The target is a membrane-bound lysozyme inhibitor of c-type lysozyme from Pseudomonadota.

Target sequence: MRQMRQSRARSEGGAALLWALTLVTAGPSVAAAPWPFEGVWDCEVGTFTFTGSDYDSGEAPMPIVDIAPEGDTFTLTFEDDYQLSLAMNPDGTMTWFSPVSGDSFLCRRTP

Starting nanobody, numbered sequentially along the chain: EVQLVESGGGLVQAGGSLRLSCVASGIELLGKLNAWYRQPPGNERDWVATIIHGITFYADSVKGRFTVSRDNAKNTLYLQMNSLEPEDTATYYCWDEYNKIWGQGTLVTVSS

Co-folded model of the target and the binder:
């Protein structure tokens, strides 16, 4: 699920423009809540950035092609079928885990 | 004091089974990430199995033979090892990612 920009509806039906503005007065756009793992994280070995569509470990963004939630754990799949498991911990940290190598890092969200 | 203590290692014949335990003290195993690693004699430490939030993962070399589990009431991580092979000979270590703590290890020797 991604954060979405507000879109303004243009009224249809000729002169019925007035009530289209209920959405003109709409507050901030109704965006889907970002995934819990989105953000910039200090993951021991570097800074890792996750958005709803990309993972960047400091080289270049890697597109995320699938997100499979299971409780507080999220399996991300990338274009090469590479996978990461991200587990959100109760104290606000996140565990980064590679099911391929078994490597893991404890990540702390940066301000 | 915070520590992880492994037990259950020993000498076993190929094809046999062994169950390792890792008891945590001074911390609660929170169901985040706990893992087993092993270090064969003269070699680097290798990943064996991980449990994270109730989901388990295994290295290819042990998949189907080893099972990791955790008993929250006993604050204990387990590794059930079946169909043991001589290549499984190693010192086995328990790992808690959240607190960054290793156990001291328990030796498993698998004889042919």
């Amino acid at each position: 699920m991604r954060q979405m920009r507000q879109s303004r509806a243009r009224s249809e039906g000729g002169a019925a423009l007035l009530w289209a503005l209920t959405l003109v007065t709409a507050g901030p756009s109704v965006a889907a809540a970002p995934w819990p793992f989105e953000g910039v994280w200090d993951c021991e070995v570097g800074t890792f950035t996750f958005t709803g569509s990309d993972y960047d470990s400091g080289e270049a963004p890697m597109p995320i092609v699938d997100i499979a939630p299971e409780g507080d754990t999220f399996t991300l799949t990338f274009e090469d079928d590479y996978q990461l498991s991200l587990a959100m911990n109760p104290d606000g940290t996140m565990t980064w885990f590679s099911p391929v190598s078994g490597d893991s890092f404890l990540c702390r969200r940066t301000p | 004091e915070v520590q992880l203590v492994e037990s259950g290692g020993g000498l076993v014949q190929a094809g046999g089974s062994l169950r390792l335990s890792c008891v945590a003290s001074g911390i609660e195993l929170l169901g985040k990430l706990n893992a087993w690693y092993r270090q064969p004699p003269g070699n680097e430490r290798d990943w064996v199995a991980t449990i994270i939030h109730g989901i388990t993962f295994y290295a290819d070399s042990v998949k189907g033979r080893f099972t990791v589990s955790r008993d929250n009431a006993k604050n204990t991580l387990y590794l059930q090892m079946n169909s043991l092979e001589p290549e499984d000979t190693a010192t086995y270590y328990c790992w808690d990612e959240y607190n960054k703590i290793w156990g001291q290890g328990t030796l498993v020797t698998v004889s042919s």

None of these binders has been made or tested, and all structures and binding effects are computed predictions.

The first design makes the swap Y98L in the binder's CDR3, where the tyrosine lies against the target's D91 and hydrogen bonds to it. For binding to the target, Y98L is predicted to be inconsequential. The leucine cannot form that bond and only grazes target D91 and L106, which suggests that the bond contributes little. The starting nanobody remains the parent sequence, the best so far and the basis for the next swap.

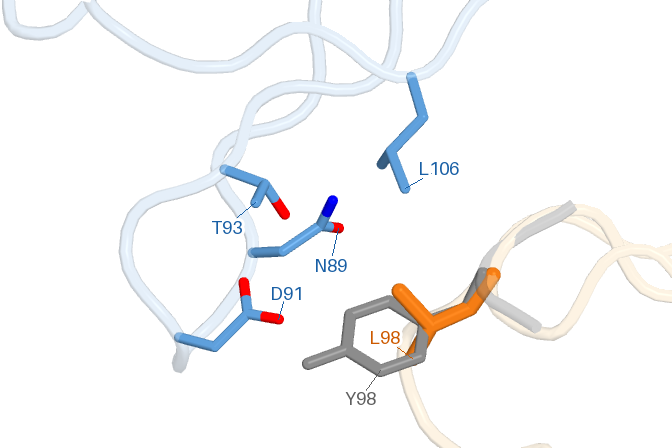
Y98L near target D91 and L106, with the old side chain in gray, the new one in orange and target residues in blue. Each close-up shows one of several predicted models, with close polar atoms joined by dashes; the text follows the consensus of the predictions, so the two can differ.

Next comes I52Y in CDR2, where the isoleucine rests on target A87 and T95. In the I52Y variant, predicted recognition of the target is far poorer than in the parent sequence. The model finds no reliable binding arrangement, so the tyrosine's contacts are unknown. A plausible reason is that a large, rigid ring does not fit where a compact aliphatic side chain meets the target's strands. The swap is dropped.

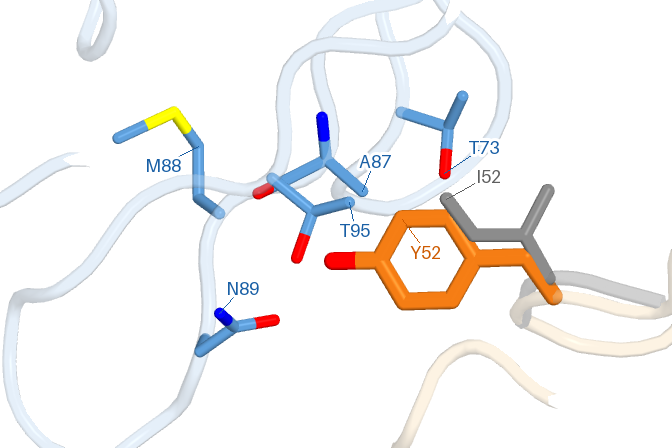
I52Y laid onto the earlier design's pose, near target A87, N89 and T95.

The design F57N/Y98L changes two loops. In CDR2, F57 lies against target F97 and P99, while Y98 in CDR3 has its hydrogen bond to target D91. The computed binding call for F57N/Y98L is a large loss. The binder can no longer be placed with confidence. Since Y98L alone makes little difference, F57N is the likely cause: a small polar amide is a poor substitute for an aromatic ring against phenylalanine and proline. Neither swap is kept.

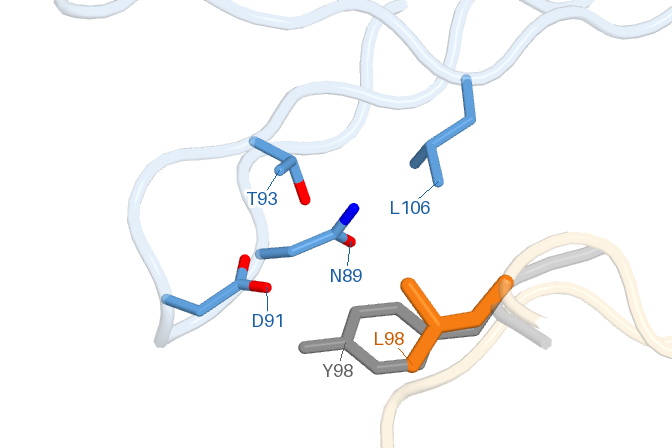
The Y98L swap of F57N/Y98L laid onto the earlier design's pose, near target D91 and L106.

In CDR1, L33W replaces a leucine that contacts target T95 and F97. Should the binder carry L33W, its affinity for the target is expected to fall sharply. No dependable model of the complex emerges. Tryptophan is hydrophobic too, but it is much bulkier and probably crowds a space that leucine fills comfortably. The parent sequence keeps L33.

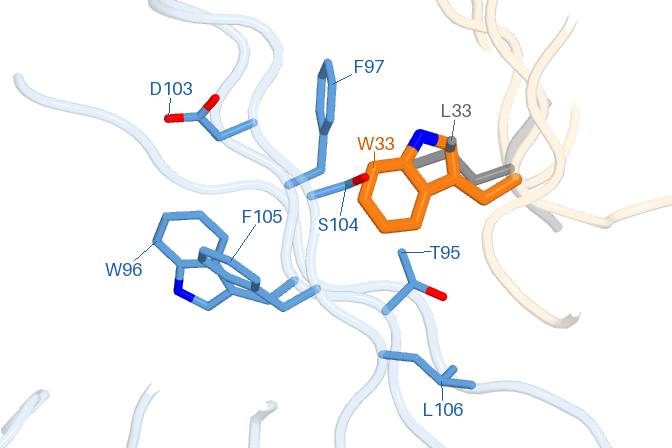
L33W laid onto the earlier design's pose, near target T95, F97 and S104.

The swap W95L shrinks a CDR3 tryptophan that only brushes target S104. For binding to the target, W95L is modelled as making little difference. The leucine has no lasting contact with the target. Elsewhere, binder L33 loses touch with target F97, and binder E97 loses its hydrogen bond to the backbone of target L106. The contacts do not explain why these losses cost so little. The swap is not carried forward.

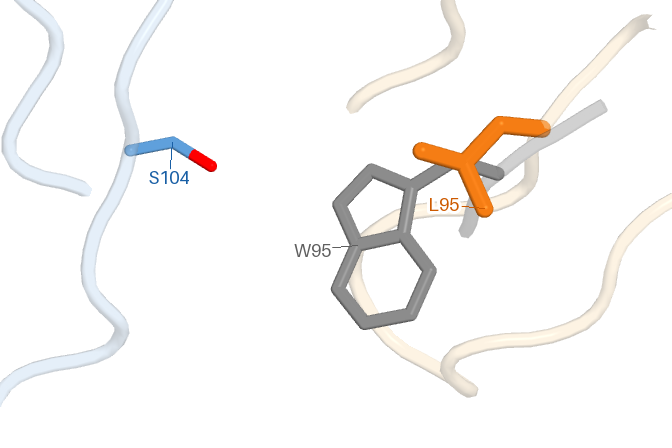
W95L beside target S104.

With Y98K, a positive side chain replaces the CDR3 tyrosine that hydrogen bonds to target D91. In the Y98K variant, predicted recognition of the target is about equal to that of the parent sequence. A lysine could in principle pair with the aspartate, but this one only skims target L106, while binder E97 gains a hydrogen bond to target T95. With tyrosine, leucine and lysine faring alike, position 98 seems to be a tolerant edge of the interface. Y98 stays.

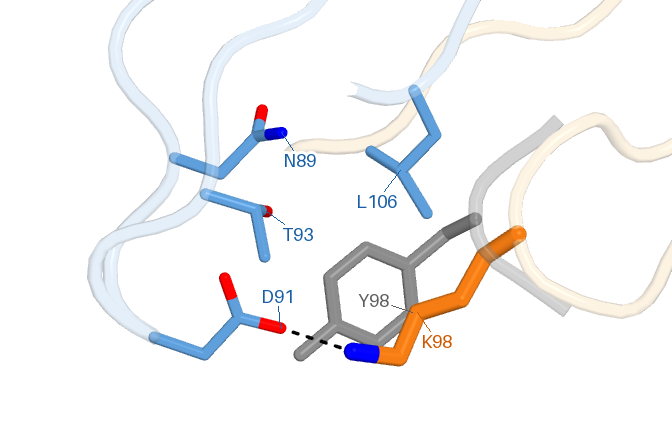
Y98K near target D91, T93 and L106.

The design I52L exchanges the CDR2 isoleucine on target A87 and T95 for its isomer. The computed binding call for I52L is a large gain. The leucine keeps those contacts and also reaches target F97, and binder E97 picks up a hydrogen bond to target T95. Leucine branches one carbon farther from the backbone, which probably lets it fill this patch better without the bulk of tyrosine. Side chains of the same size and chemistry can thus fare very differently through shape alone. This design becomes the parent sequence.

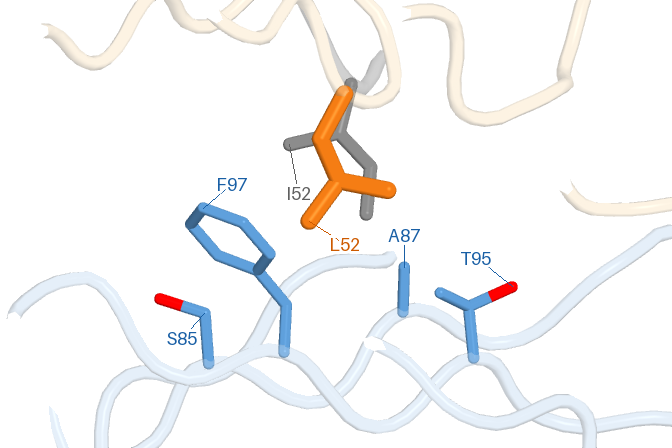
I52L among target S85, A87, T95 and F97.

The next design is G54S/E97K. G54 in CDR2 has no lasting contact with the target. E97 in CDR3 hydrogen bonds to target T95 and the L106 backbone and leans on L106, but it also sits near the like charge of target E44. Should the binder carry G54S/E97K, its affinity for the target is predicted to rise. K97 forms a salt bridge with target E44, hydrogen bonds to the S104 backbone and lies along S104 and F105, while S54 stays clear of the target.

Some contacts are given up: binder K100 loses its own salt bridge to target E44, Y37 its hydrogen bond to the target's G102 backbone, and Y98 its packing against target D91. Turning repulsion into attraction at position 97 is the likeliest reason for the gain, although neither swap is tried alone. Both enter the parent sequence.

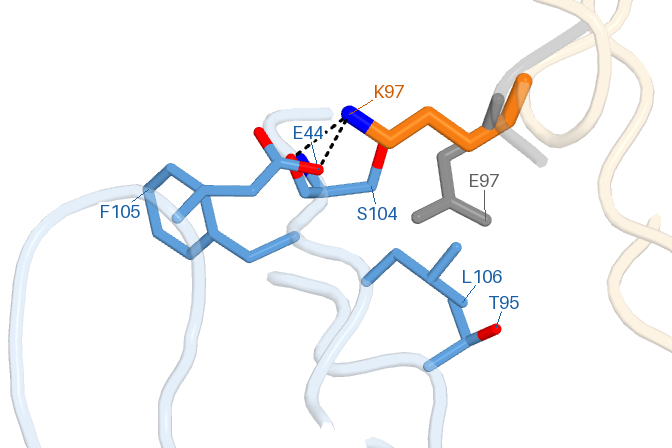
The E97K swap of G54S/E97K, near target E44, S104 and F105.

In G31S/L52R, the swaps fall on a CDR1 glycine that grazes target N89 and on the CDR2 leucine that covers target A87, T95 and F97. For binding to the target, G31S/L52R is predicted to be very harmful. The binder adopts a different pose, in which S31 makes no persistent contact and R52 retains only target F97. A long, charged arginine probably suits this largely nonpolar patch badly, though a contribution from G31S cannot be excluded. Both swaps are discarded.

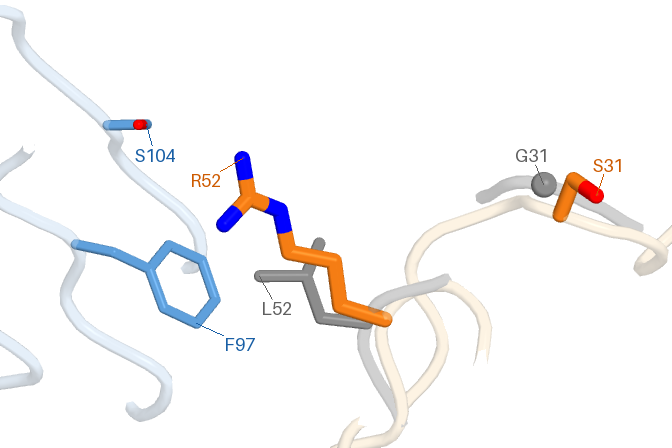
L52R and G31S with the old binder laid onto the new pose, showing target F97 and S104.

The swap I55L alters a CDR2 isoleucine that sits against target E70 and T73. In the I55L variant, modelled recognition of the target is on a par with that of the parent sequence. The leucine touches the same residues. The exchange that matters so much at position 52 finds no new partner here, perhaps because this spot is less sensitive to shape. I55 is retained.

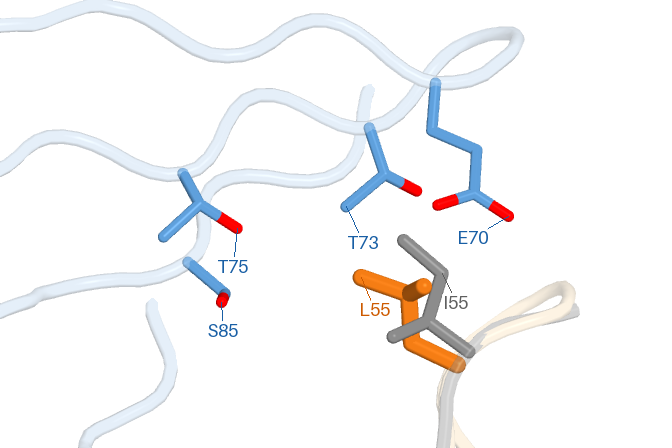
I55L beside target E70 and T73.

L29F enlarges a CDR1 residue that has no regular contact with the target. The computed binding call for L29F is essentially no change. The phenylalanine does not engage the target either, so its added surface presumably has nothing to bind. The parent sequence is unchanged.

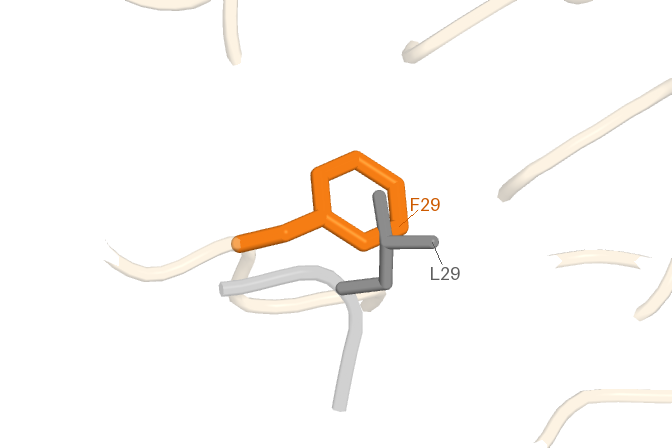
L29F with the old binder laid onto the new pose, and no target residue close enough to draw.

The design F57Y adds a hydroxyl to the CDR2 ring that lies against target F97 and P99. Should the binder carry F57Y, its affinity for the target is expected to rise. The tyrosine preserves the ring's contacts and adds a hydrogen bond to target S85. Taken with the F57N/Y98L result, this suggests that a polar group helps here when the aromatic ring stays in place to carry it. F57Y joins the parent sequence.

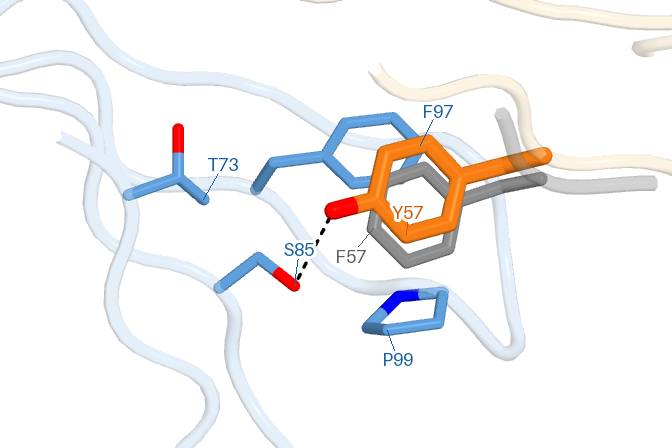
F57Y among target S85, F97 and P99.

L33E puts an acid in place of the CDR1 leucine that rests on target T95 and F97. For binding to the target, L33E is computed to be strongly harmful. The pose shifts, the glutamate ends up near the like charge of target D103, and framework residue W47 of the binder loses contact with target F97. Lost hydrophobic contact and charge repulsion probably both contribute. Together with L33W, this points to a need for a nonpolar side chain of moderate size. The swap is rejected.

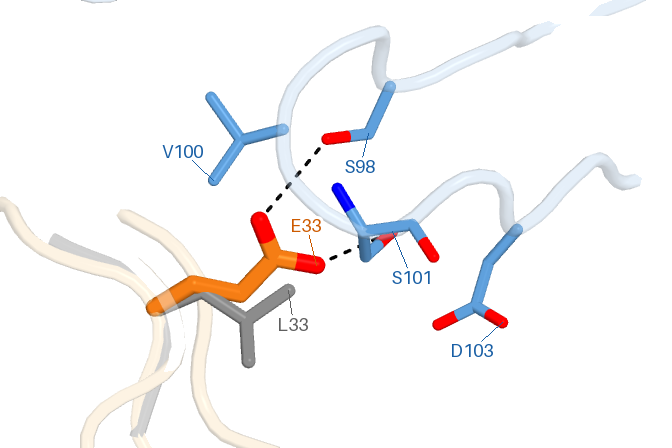
L33E with the old binder laid onto the new pose, near target S101 and D103.

The swap H53N replaces a CDR2 histidine that, in the current parent sequence, touches target A87 and hydrogen bonds to N89. In the H53N variant, predicted recognition of the target is poorer than in the parent sequence. The asparagine hydrogen bonds to target T73 instead and gives up the histidine's contacts. The ring apparently offers a combination of packing and hydrogen bonding that the smaller amide cannot match. H53 stays.

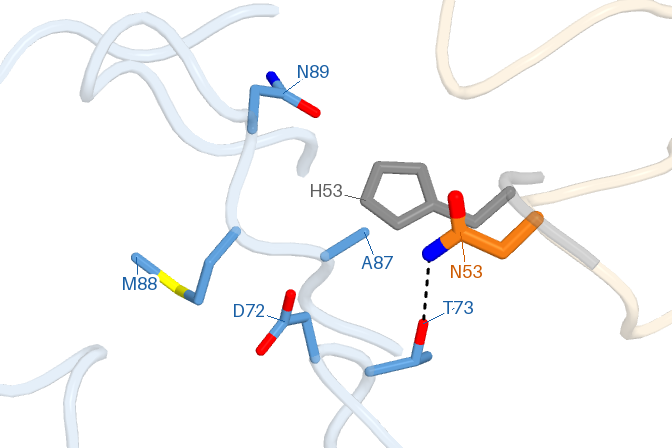
H53N near target T73, A87 and N89.

L29F returns, now in a parent sequence that includes F57Y, with the CDR1 leucine still making no sustained target contact. The modelled binding call for L29F is no appreciable change. Once again the phenylalanine stays out of the interface, which likely explains the result, and the swap is left behind.

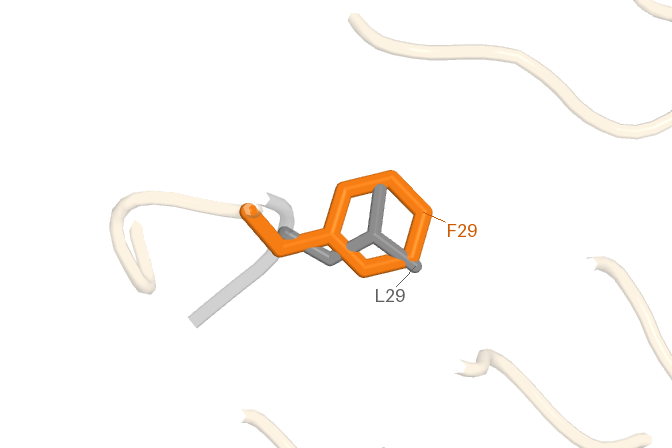
L29F, with no target residue close enough to draw.

N99Y changes a CDR3 asparagine that has no stable contact with the target. Should the binder carry N99Y, its affinity for the target is predicted to hold about steady. The tyrosine finds no partner either, which suggests that even a CDR3 position gains little from a larger side chain unless it reaches the target. The swap is not adopted.

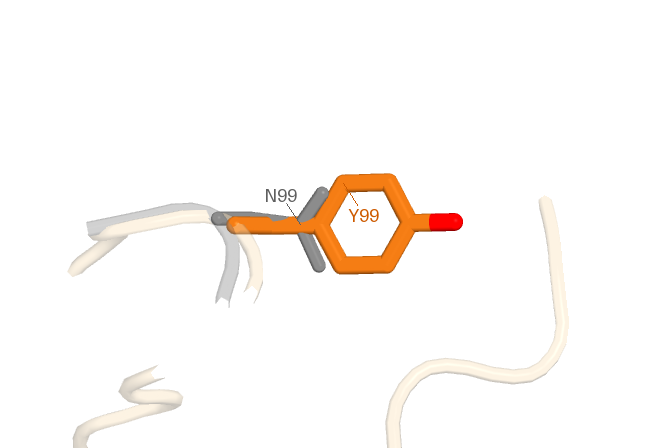
N99Y, with no target residue close enough to draw.

The best design overall is I52L/G54S/F57Y/E97K. It is predicted to bind far better than the starting nanobody, and its interface is modelled with confidence.

Final sequence: EVQLVESGGGLVQAGGSLRLSCVASGIELLGKLNAWYRQPPGNERDWVATILHSITYYADSVKGRFTVSRDNAKNTLYLQMNSLEPEDTATYYCWDKYNKIWGQGTLVTVSS

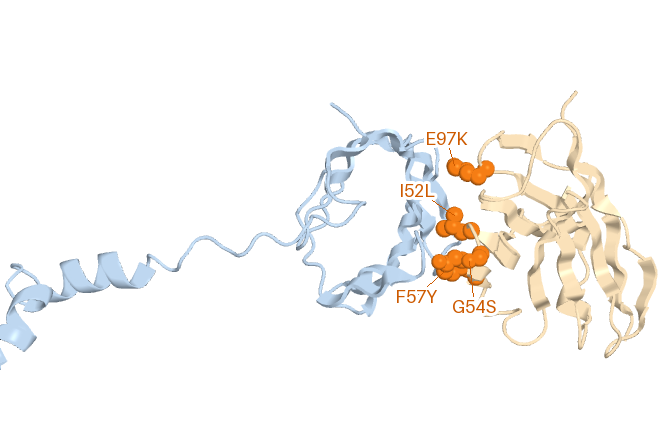
The whole final complex, with the target in pale blue, the binder in pale orange and the side chains that differ from the start as orange spheres.

For this target, the predictions favor a closely fitted hydrophobic cluster around target F97, formed by binder L33, W47, T50, L52 and Y57. Positions 33 and 52 do best with leucine among the residues tried, covering target T95 and F97 and, from position 52, A87. Position 57 favors an aromatic ring against target F97 and P99, preferably tyrosine, whose hydroxyl reaches S85. Beside this cluster, histidine at 53 is favored for its contacts with target A87 and N89, and either isoleucine or leucine serves at 55. Lysine at binder position 97 appears to suit target E44, though that evidence comes from a paired swap.

The predictions argue against large rings or charged side chains at 33 and 52, small amides at 53 and 57, and acidic residues facing target E44 or D103. The swaps tried at binder positions 29, 95, 98 and 99, which touch the target lightly or not at all, leave predicted binding about where it was.